The target was a bacterial acyl carrier protein: MTELRETVRQFILANFLQGEDPSNLTDDTELKESGILDSLSTLKLVSFLEETFKVEFEANDLDAGNLASLASIEKLVRSKQK

The starting binder was an antibody Fv, with residues numbered sequentially along each chain: VH: QVQLVQSGAEVKKPGASVKVSCKASGYTSSIDLISWVRQAPGQGLEWMGVITYSGPTLYAQKLQGRVTMTTDTSTSTAYMELRSLRSDDTAVYYCARIINKSGIVWGQGTTVTVSS VL: DIQMTQSPSSLSASVGDRVTITCRASEDVGKSLSWYQQKPGKAPKLLIYAASNLHTGVPSRFSGSGSGTDFTLTISSLQPEDFATYYCQQHYSGLTFGQGTKLEIK

Backbone model:
């Protein structure tokens, strides 16, 4: 697991999955279908990504497919880092 | 303890704009959310929108185009501006800081009266 | 947009009664639902988060249950300070409130 992806994983565990088994969040976990991402957690996640990785997202970047998993989020962030 | 202090009461005419402020007096995290909620006299709570400290905003559909929410990080202050005011915009306007799933702090409320 | 419908709109009850208030979402919201208490002239107070979790400092006579579209707030033995208006709020898509349930003394 890359440092970027692990950073995102730890954020999700600490802020959205308190008290849950950390192994329940894998690279393939469907974040929206599982209920981990809702309106509140999605906005917090986007704010975290922009601040932490010094990137700016546009509306099209935040489509459900781009936030579907840890792997998708990493690919999105790296696409904005050049 | 974190406290939210809102700006004072406003009296406006129809067609004007109002900008309500909401200042946090303690430590704030950049990922905290500020939600705005209003309540007309004798009526229920109506969600207006939510803004992140540094990121995207989500507005209630019926207020799209009339409301703008912003933040000023240097003063830990959130703002809600409602334009093209109508008499049915008369309400108490609350800000609320959403810290996590179980943590929420409310401002004291700001009365806005829109009268002709 | 997700619409939240509370039942009943108002309710009269006596101290000591068991009170049940329901909230129905127009779409599946999972457990992304909170319950609030509001007294006149005051900001709302969080009671229940994530459908069933009691907020810190809230008396244990309050409880919440449900998931998906149907949710219930229960007060097991009504106290004088519980006369207020109660709101559900979903936060799965937007942050919409129910219309409220006013609980009055009989």
């Amino acid at each position: 697991m890359t440092e970027l992806r692990e950073t995102v994983r730890q954020f999700i565990l600490a802020n959205f999955l308190q008290g849950e088994d950390p192994s329940n969040l894998t690279d393939d976990t469907e974040l929206k279908e599982s209920g981990i991402l809702d309106s509140l957690s999605t906005l917090k996640l986007v704010s975290f990504l922009e601040e932490t990785f010094k990137v700016e997202f546009e509306a099209n970047d935040l489509d459900a497919g781009n936030l579907a998993s840890l792997a998708s989020i990493e690919k999105l962030v790296r696409s904005k880092q050049k | 303890q974190v406290q939210l202090v809102q700006s004072g009461a406003e009296v406006k005419k129809p067609g004007a704009s109002v900008k309500v402020s909401c200042k946090a007096s303690g430590y704030t995290s950049s990922i905290d959310l500020i939600s705005w909620v209003r309540q007309a006299p004798g009526q229920g709570l109506e969600w207006m929108g939510v803004i992140t400290y540094s990121g995207p905003t989500l507005y209630a559909q019926k207020l799209q185009g009339r409301v703008t929410m912003t933040t000023d990080t240097s003063t830990s202050t959130a703002y809600m501006e409602l334009r093209s005011l109508r008499s049915d915009d008369t309400a108490v306007y609350y800000c609320a800081r959403i810290i996590n799933k179980s943590g929420i702090v409310w401002g004291q409320g700001t009365t806005v009266t829109v009268s002709s | 947009d997700i619409q939240m419908t509370q039942s009943p709109s108002s309710l009269s009850a006596s101290v000591g009664d068991r009170v049940t208030i329901t909230c129905r979402a127009s779409e599946d919201v999972g457990k992304s639902l909170s319950w609030y208490q509001q007294k006149p002239g005051k900001a709302p107070k969080l009671l229940i988060y994530a459908a069933s979790n009691l907020h810190t400092g809230v008396p244990s006579r309050f409880s919440g249950s449900g998931s998906g579209t149907d949710f219930t707030l229960t007060i097991s033995s009504l106290q004088p300070e519980d006369f207020a208006t109660y709101y559900c709020q979903q936060h799965y898509s937007g942050l919409t409130f129910g219309q409220g349930t006013k609980l009055e003394i009989k």

The site centred on a helical stretch of the target. The heavy chain covered its Leu40, Leu43, Lys44 and Ser47, while the light chain met Leu40 and hydrogen-bonded to Ser39 and the loop residue Asp38. Nothing you will see was made or tested; structures and binding effects alike were computed. Each mutant was compared with the best design up to that point, which we'll call the parent.

## Light 95

We begin in CDR-L3, with light leucine 95 to serine, and the predicted effect on binding was neutral. The leucine had rested against the target's Leu40, whereas serine found no lasting partner. Heavy Val50 now touched Leu40, perhaps compensating. The parent stayed.

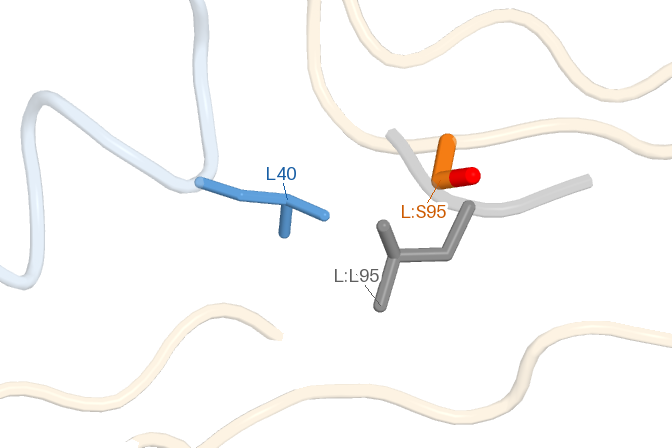
Light leucine 95 to serine near the target's Leu40, with the old side chain gray, the new one orange and target residues blue. Each close-up shows one of several predicted models, with close polar atoms joined by dashes; the text counts only contacts that most of the models share.

## Light 30

Next came light glycine 30 to tyrosine, in CDR-L1, which would probably improve binding. Glycine had made no steady contact, but the tyrosine lay against the target's Glu33. Light Tyr92 also gained a hydrogen bond to the backbone of target Lys32 and contact with Asp38. The ring seemed to reach unused surface, and this mutant became the parent.

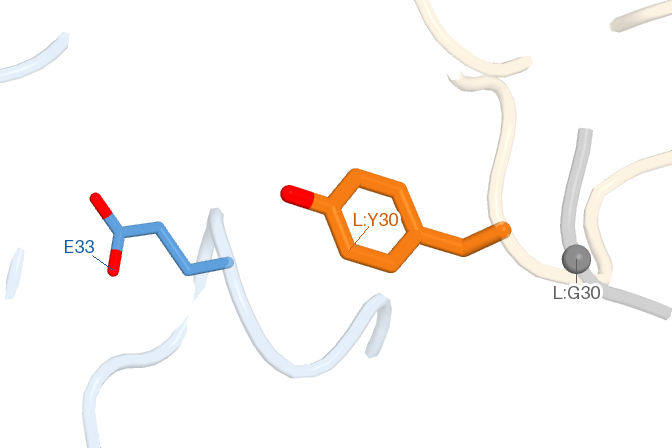
Light glycine 30 to tyrosine, with the target's Glu33.

## Heavy 100 and light 91

This mutant combined heavy asparagine 100 to aspartate with light histidine 91 to threonine, and it was probably a weaker binder than the parent. Heavy 100, in CDR-H3, had no stable target contact either way. In CDR-L3, threonine kept the histidine's hydrogen bonds to target Asp38 and Ser39 and its contact with Leu40. The contacts left the decline unexplained, and neither edit was kept.

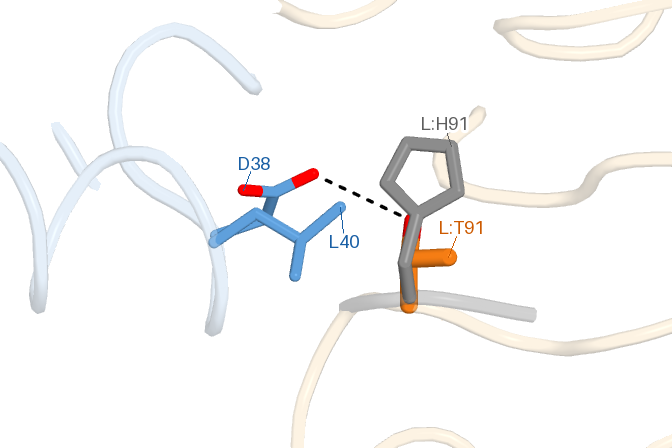
Light histidine 91 to threonine, with the target's Asp38 and Leu40.

## Light 92

With light tyrosine 92 to alanine, predicted affinity was preserved. The tyrosine had leaned on the target's Asp38 and hydrogen-bonded to Lys32 and Ser39; alanine only grazed Asp38 and Ser39. Light Tyr30 picked up contact with Lys32, possibly covering part of the loss. We stayed with the parent.

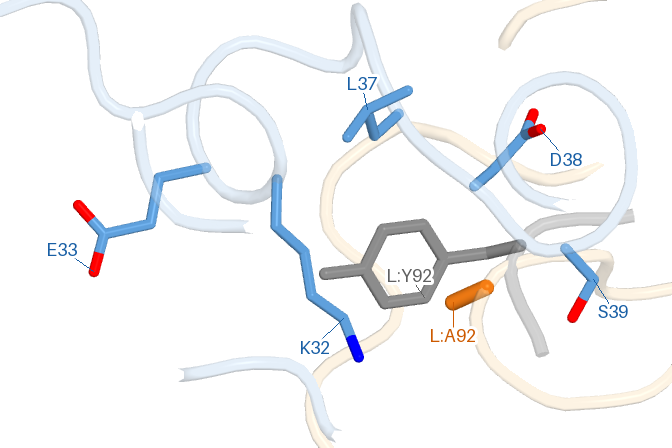
Light tyrosine 92 to alanine, near the target's Lys32, Asp38 and Ser39.

## Heavy 31

For heavy isoleucine 31 to serine, in CDR-H1, the computed call was neutral. Isoleucine had nestled against the target's Phe11, Ser47 and Phe48, with a backbone hydrogen bond to Lys44. Serine merely brushed Lys44 and Ser47, so this hydrophobic contact apparently contributed less than you might expect. The edit was not adopted.

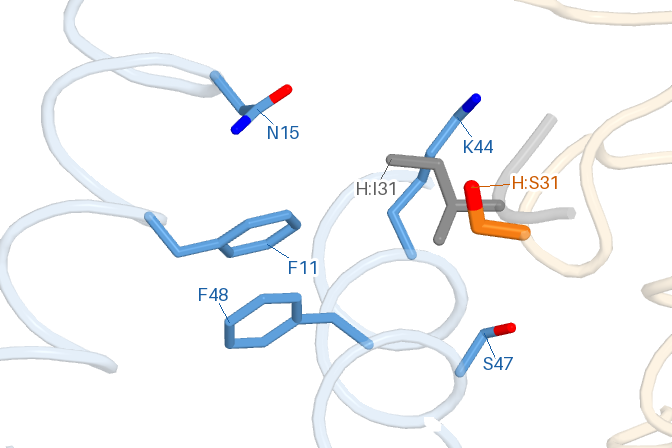
Heavy isoleucine 31 to serine, with the target's Phe11, Lys44, Ser47 and Phe48.

## Heavy 52 and 99

Making heavy threonine 52 to isoleucine together with heavy isoleucine 99 to leucine would probably compromise binding severely. In the parent, Thr52 of CDR-H2 sat against target Leu43 and Ser47, and the backbone of Ile99 in CDR-H3 bonded to Lys44. The mutant could not be placed reliably on the target, leaving no new contacts to interpret and no way to divide the blame. Both edits were dropped.

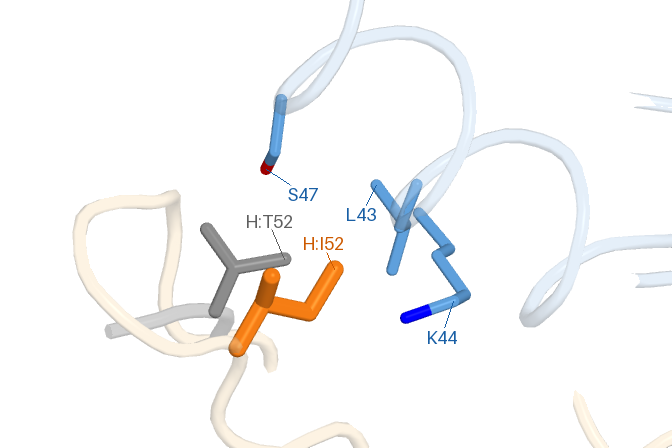
Heavy threonine 52 to isoleucine, with the target's Leu43, Lys44 and Ser47.

## Light 30 again

Light tyrosine 30 to phenylalanine gave what was probably an equally good binder. The ring still met target Glu33, and now Ser34 and Gly35 too. That suggested the earlier gain came from the ring, with little need for its hydroxyl. Tyrosine remained in the parent.

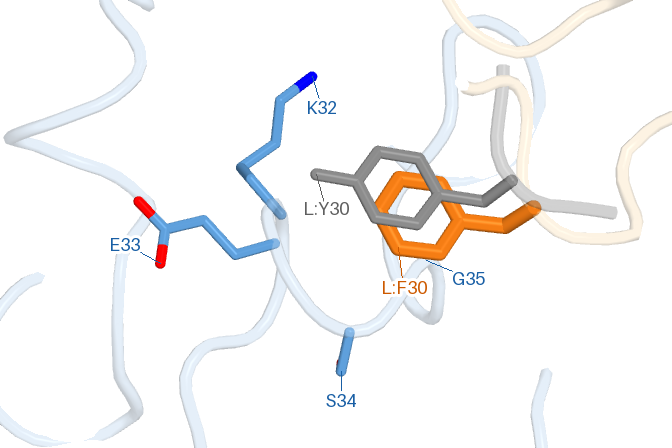
Light tyrosine 30 to phenylalanine, with the target's Glu33, Ser34 and Gly35.

## Heavy 56

With heavy proline 56 to isoleucine, in CDR-H2, predicted affinity climbed sharply. Proline had touched the target's Val46, whereas isoleucine reached Phe57 in a loop. Heavy Ser54 switched its hydrogen bond from target Ser47 to Glu50, while heavy Thr52 lost Ser47 and heavy Asp32 lost a salt bridge to Lys44. A branched hydrocarbon suits an aromatic neighbour, and removing proline may also have let CDR-H2 settle differently. This became the parent.

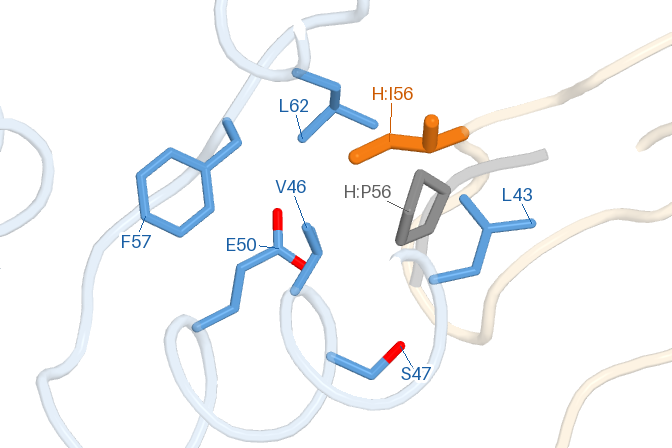
Heavy proline 56 to isoleucine, with the target's Val46, Glu50 and Phe57.

## Light 32

Light serine 32 to glycine, in CDR-L1, was predicted to be unfavorable. Serine had both touched and hydrogen-bonded to the target's Asp38, and glycine did neither. A hydroxyl is a natural partner for a carboxylate, so losing it plausibly explained the decline. The serine stayed.

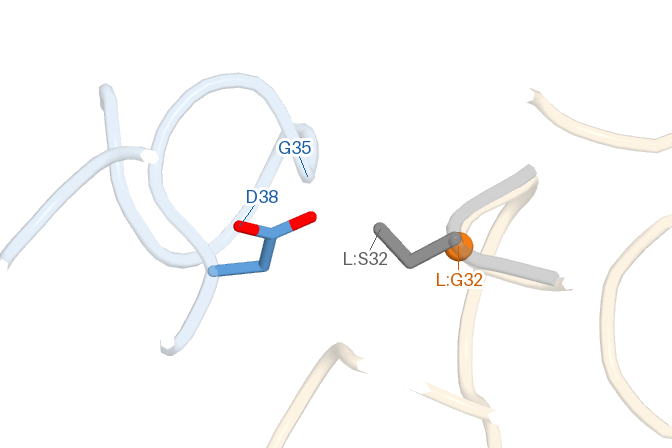
Light serine 32 to glycine, with the target's Gly35 and Asp38.

## Heavy 33 and 56

Pairing heavy leucine 33 to threonine with heavy isoleucine 56 to leucine would probably compromise binding. In CDR-H1, the smaller threonine kept target Leu40 and Lys44 but let go of Leu43. Leucine at 56 met Val46 and Ser47 instead of Phe57, and heavy Ser54 returned from Glu50 to Ser47. Either loss of hydrophobic contact could have mattered, and neither edit went forward.

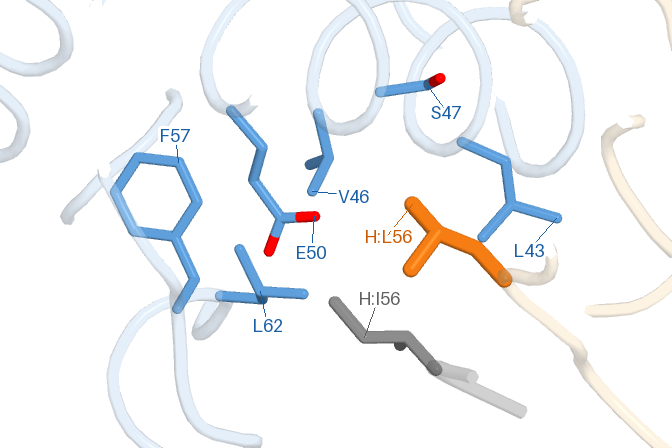
Heavy isoleucine 56 to leucine, with the target's Val46, Ser47 and Phe57.

## Light 91 alone

Light histidine 91 to threonine, now on its own, was probably as good a binder as the parent. Threonine again preserved the contacts with target Asp38, Ser39 and Leu40, although heavy Ser30 lost its hydrogen bond to Glu51. This hinted that the earlier decline involved heavy Asp100, but the parent had changed in between. Histidine was retained.

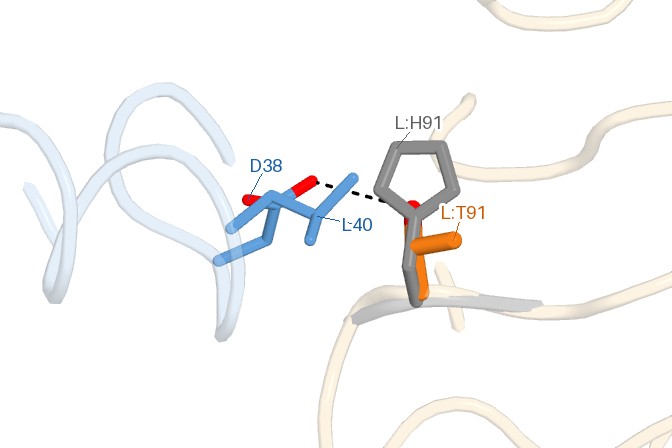
Light histidine 91 to threonine, beside the target's Asp38 and Leu40.

## Heavy 33 and light 92

With heavy leucine 33 to isoleucine and light tyrosine 92 to histidine, predicted affinity fell steeply. Isoleucine held target Leu43 and Lys44 but lost Leu40. Histidine kept Asp38 and Ser39 but lost the bond to the Lys32 backbone. Since alanine had been tolerated at light 92, heavy 33 was the likelier cause, though this pair could not establish that. The parent stood.

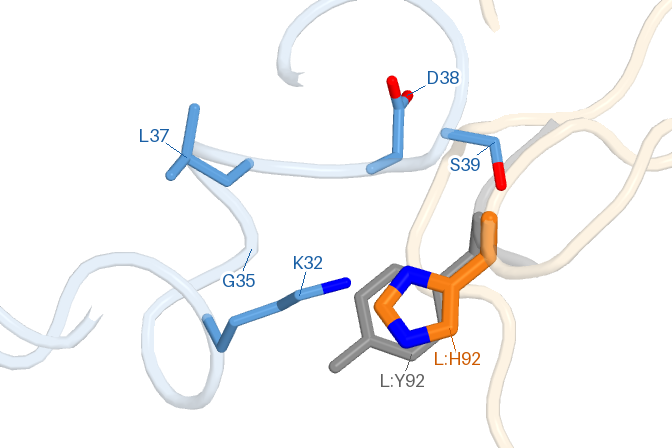
Light tyrosine 92 to histidine, with the target's Lys32, Asp38 and Ser39.

## Heavy 31 and 53

For heavy isoleucine 31 to leucine with heavy tyrosine 53 to tryptophan, the computed call was favorable. Leucine kept target Ser47 and Phe48, gave up Phe11, and made a backbone hydrogen bond to Lys44 that this parent lacked. In CDR-H2, tyrosine had only skimmed Ser47, and tryptophan had no consistent contact. The contacts offered little explanation, and neither edit could be credited alone. Both passed into the new parent.

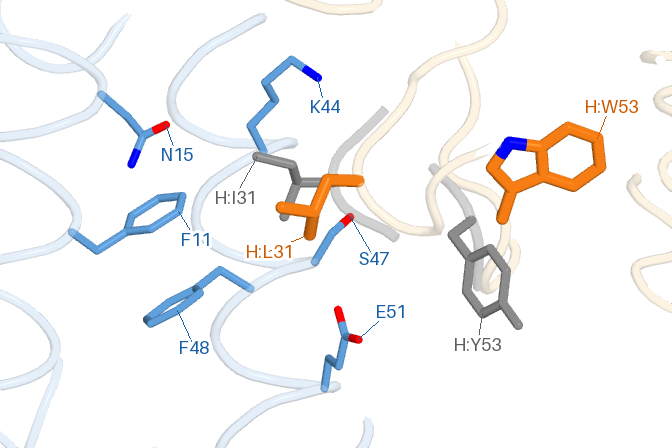
Heavy isoleucine 31 to leucine and tyrosine 53 to tryptophan, with the target's Phe11, Lys44, Ser47 and Phe48.

## Heavy 52 and light 91

Heavy threonine 52 to phenylalanine plus light histidine 91 to phenylalanine would probably compromise binding badly. At heavy 52, the ring extended contact from target Leu43 to Lys44 and Ser47, but heavy Ile56 lost Phe57 and heavy Ser54 lost Glu50. At light 91, phenylalanine could not supply the hydrogen bond to Asp38. Crowding of CDR-H2, the missing polar partner, or both may have been responsible. The pair was discarded.

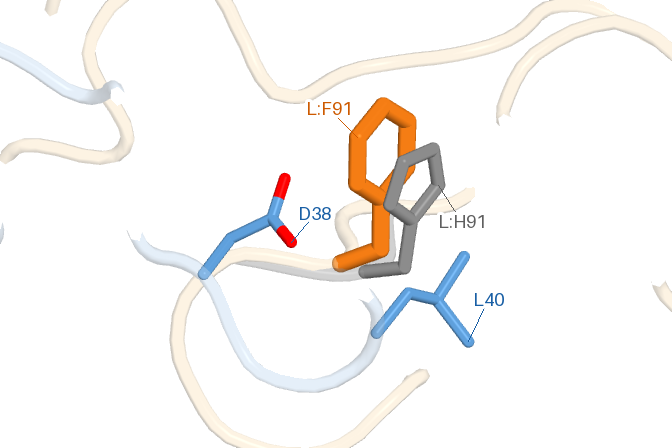
Light histidine 91 to phenylalanine, with the target's Asp38 and Leu40.

## Heavy 54 and light 92

The mutant with heavy serine 54 to lysine and light tyrosine 92 to aspartate was probably a far weaker binder than the parent. Lysine traded the hydrogen bond to target Glu50 for a salt bridge with Glu51, and aspartate formed one with Lys32 while losing contact with Asp38. Meanwhile heavy Ile56 slid from Phe57 to Val46, and light Tyr30 loosened its hold on Glu33 and Ser34. Salt bridges pay a price for shedding water, and these apparently could not offset the losses. Neither edit was kept.

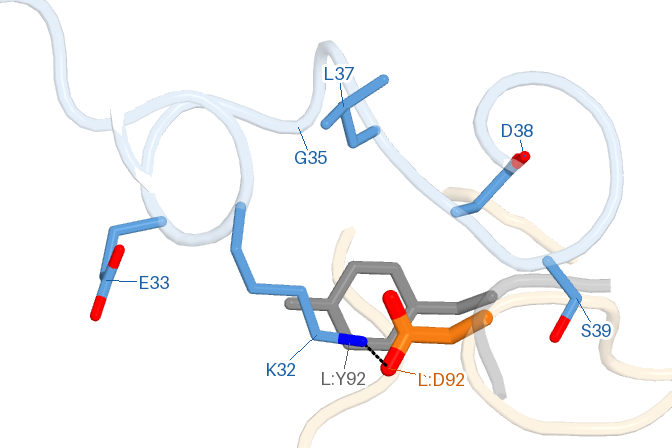
Light tyrosine 92 to aspartate, with the target's Lys32, Asp38 and Ser39.

## Heavy 56 and 101

With heavy isoleucine 56 to phenylalanine and heavy lysine 101 to tryptophan, predicted affinity declined. Phenylalanine kept target Phe57 and Leu62 and added Val46 and Glu58. In CDR-H3, tryptophan replaced the lysine's hydrogen bond to the Phe16 backbone with contacts to Phe16, Asp38, Leu40 and Ser41. The lost bond or the added bulk might have outweighed the broader contact, but the edits were not separated. The parent was unchanged.

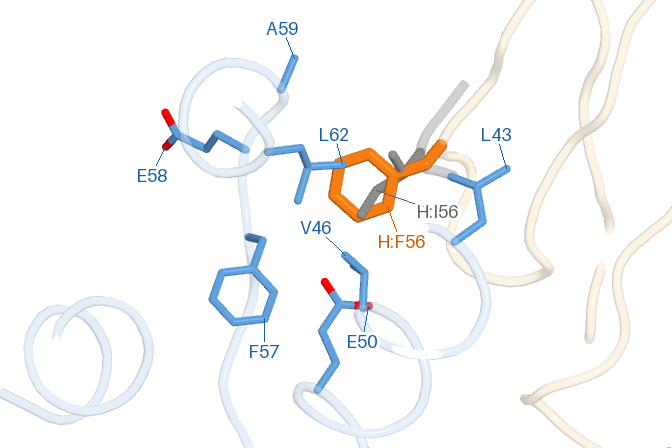
Heavy isoleucine 56 to phenylalanine, with the target's Val46, Phe57, Glu58 and Leu62.

## The resulting design

The best design carried light glycine 30 to tyrosine, heavy proline 56 to isoleucine, heavy isoleucine 31 to leucine and heavy tyrosine 53 to tryptophan. It was predicted to bind far better than the start, with a confidently modelled interface.

Here is its sequence: VH: QVQLVQSGAEVKKPGASVKVSCKASGYTSSLDLISWVRQAPGQGLEWMGVITWSGITLYAQKLQGRVTMTTDTSTSTAYMELRSLRSDDTAVYYCARIINKSGIVWGQGTTVTVSS VL: DIQMTQSPSSLSASVGDRVTITCRASEDVYKSLSWYQQKPGKAPKLLIYAASNLHTGVPSRFSGSGSGTDFTLTISSLQPEDFATYYCQQHYSGLTFGQGTKLEIK

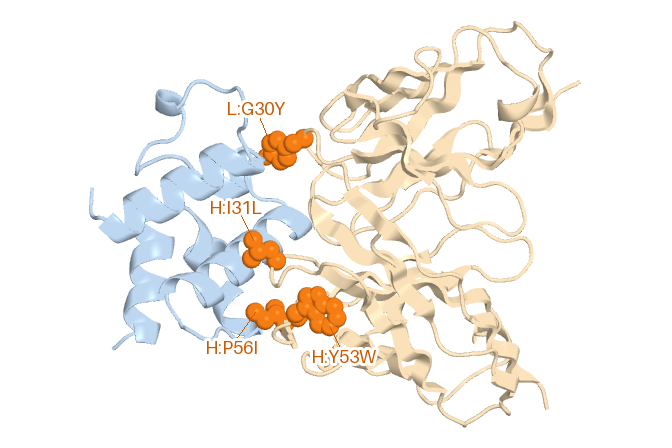
The whole final complex, with the target pale blue, the binder pale orange and side chains that differ from the start as orange spheres.

So what did this target want? The predictions favored hydrophobic cover for its Leu40 and Leu43, with leucine at heavy 33, and isoleucine at heavy 56 reaching its Phe57 and Leu62. They favored an aromatic ring at light 30 beside target Glu33, and hydrogen-bonding partners for Asp38: serine at light 32, and histidine or threonine at light 91. Heavy 31, light 92 and light 95 each tolerated a small side chain.

The clearest thing to avoid was stripping the side chain from light 32. The predictions also disfavored larger hydrophobic residues at heavy 52, replacements for heavy Leu33, and charges at heavy 54 and light 92, though all of those were seen only in paired edits. Extra contacts or salt bridges did not by themselves mean stronger predicted binding, particularly when the hold on target Phe57 was lost.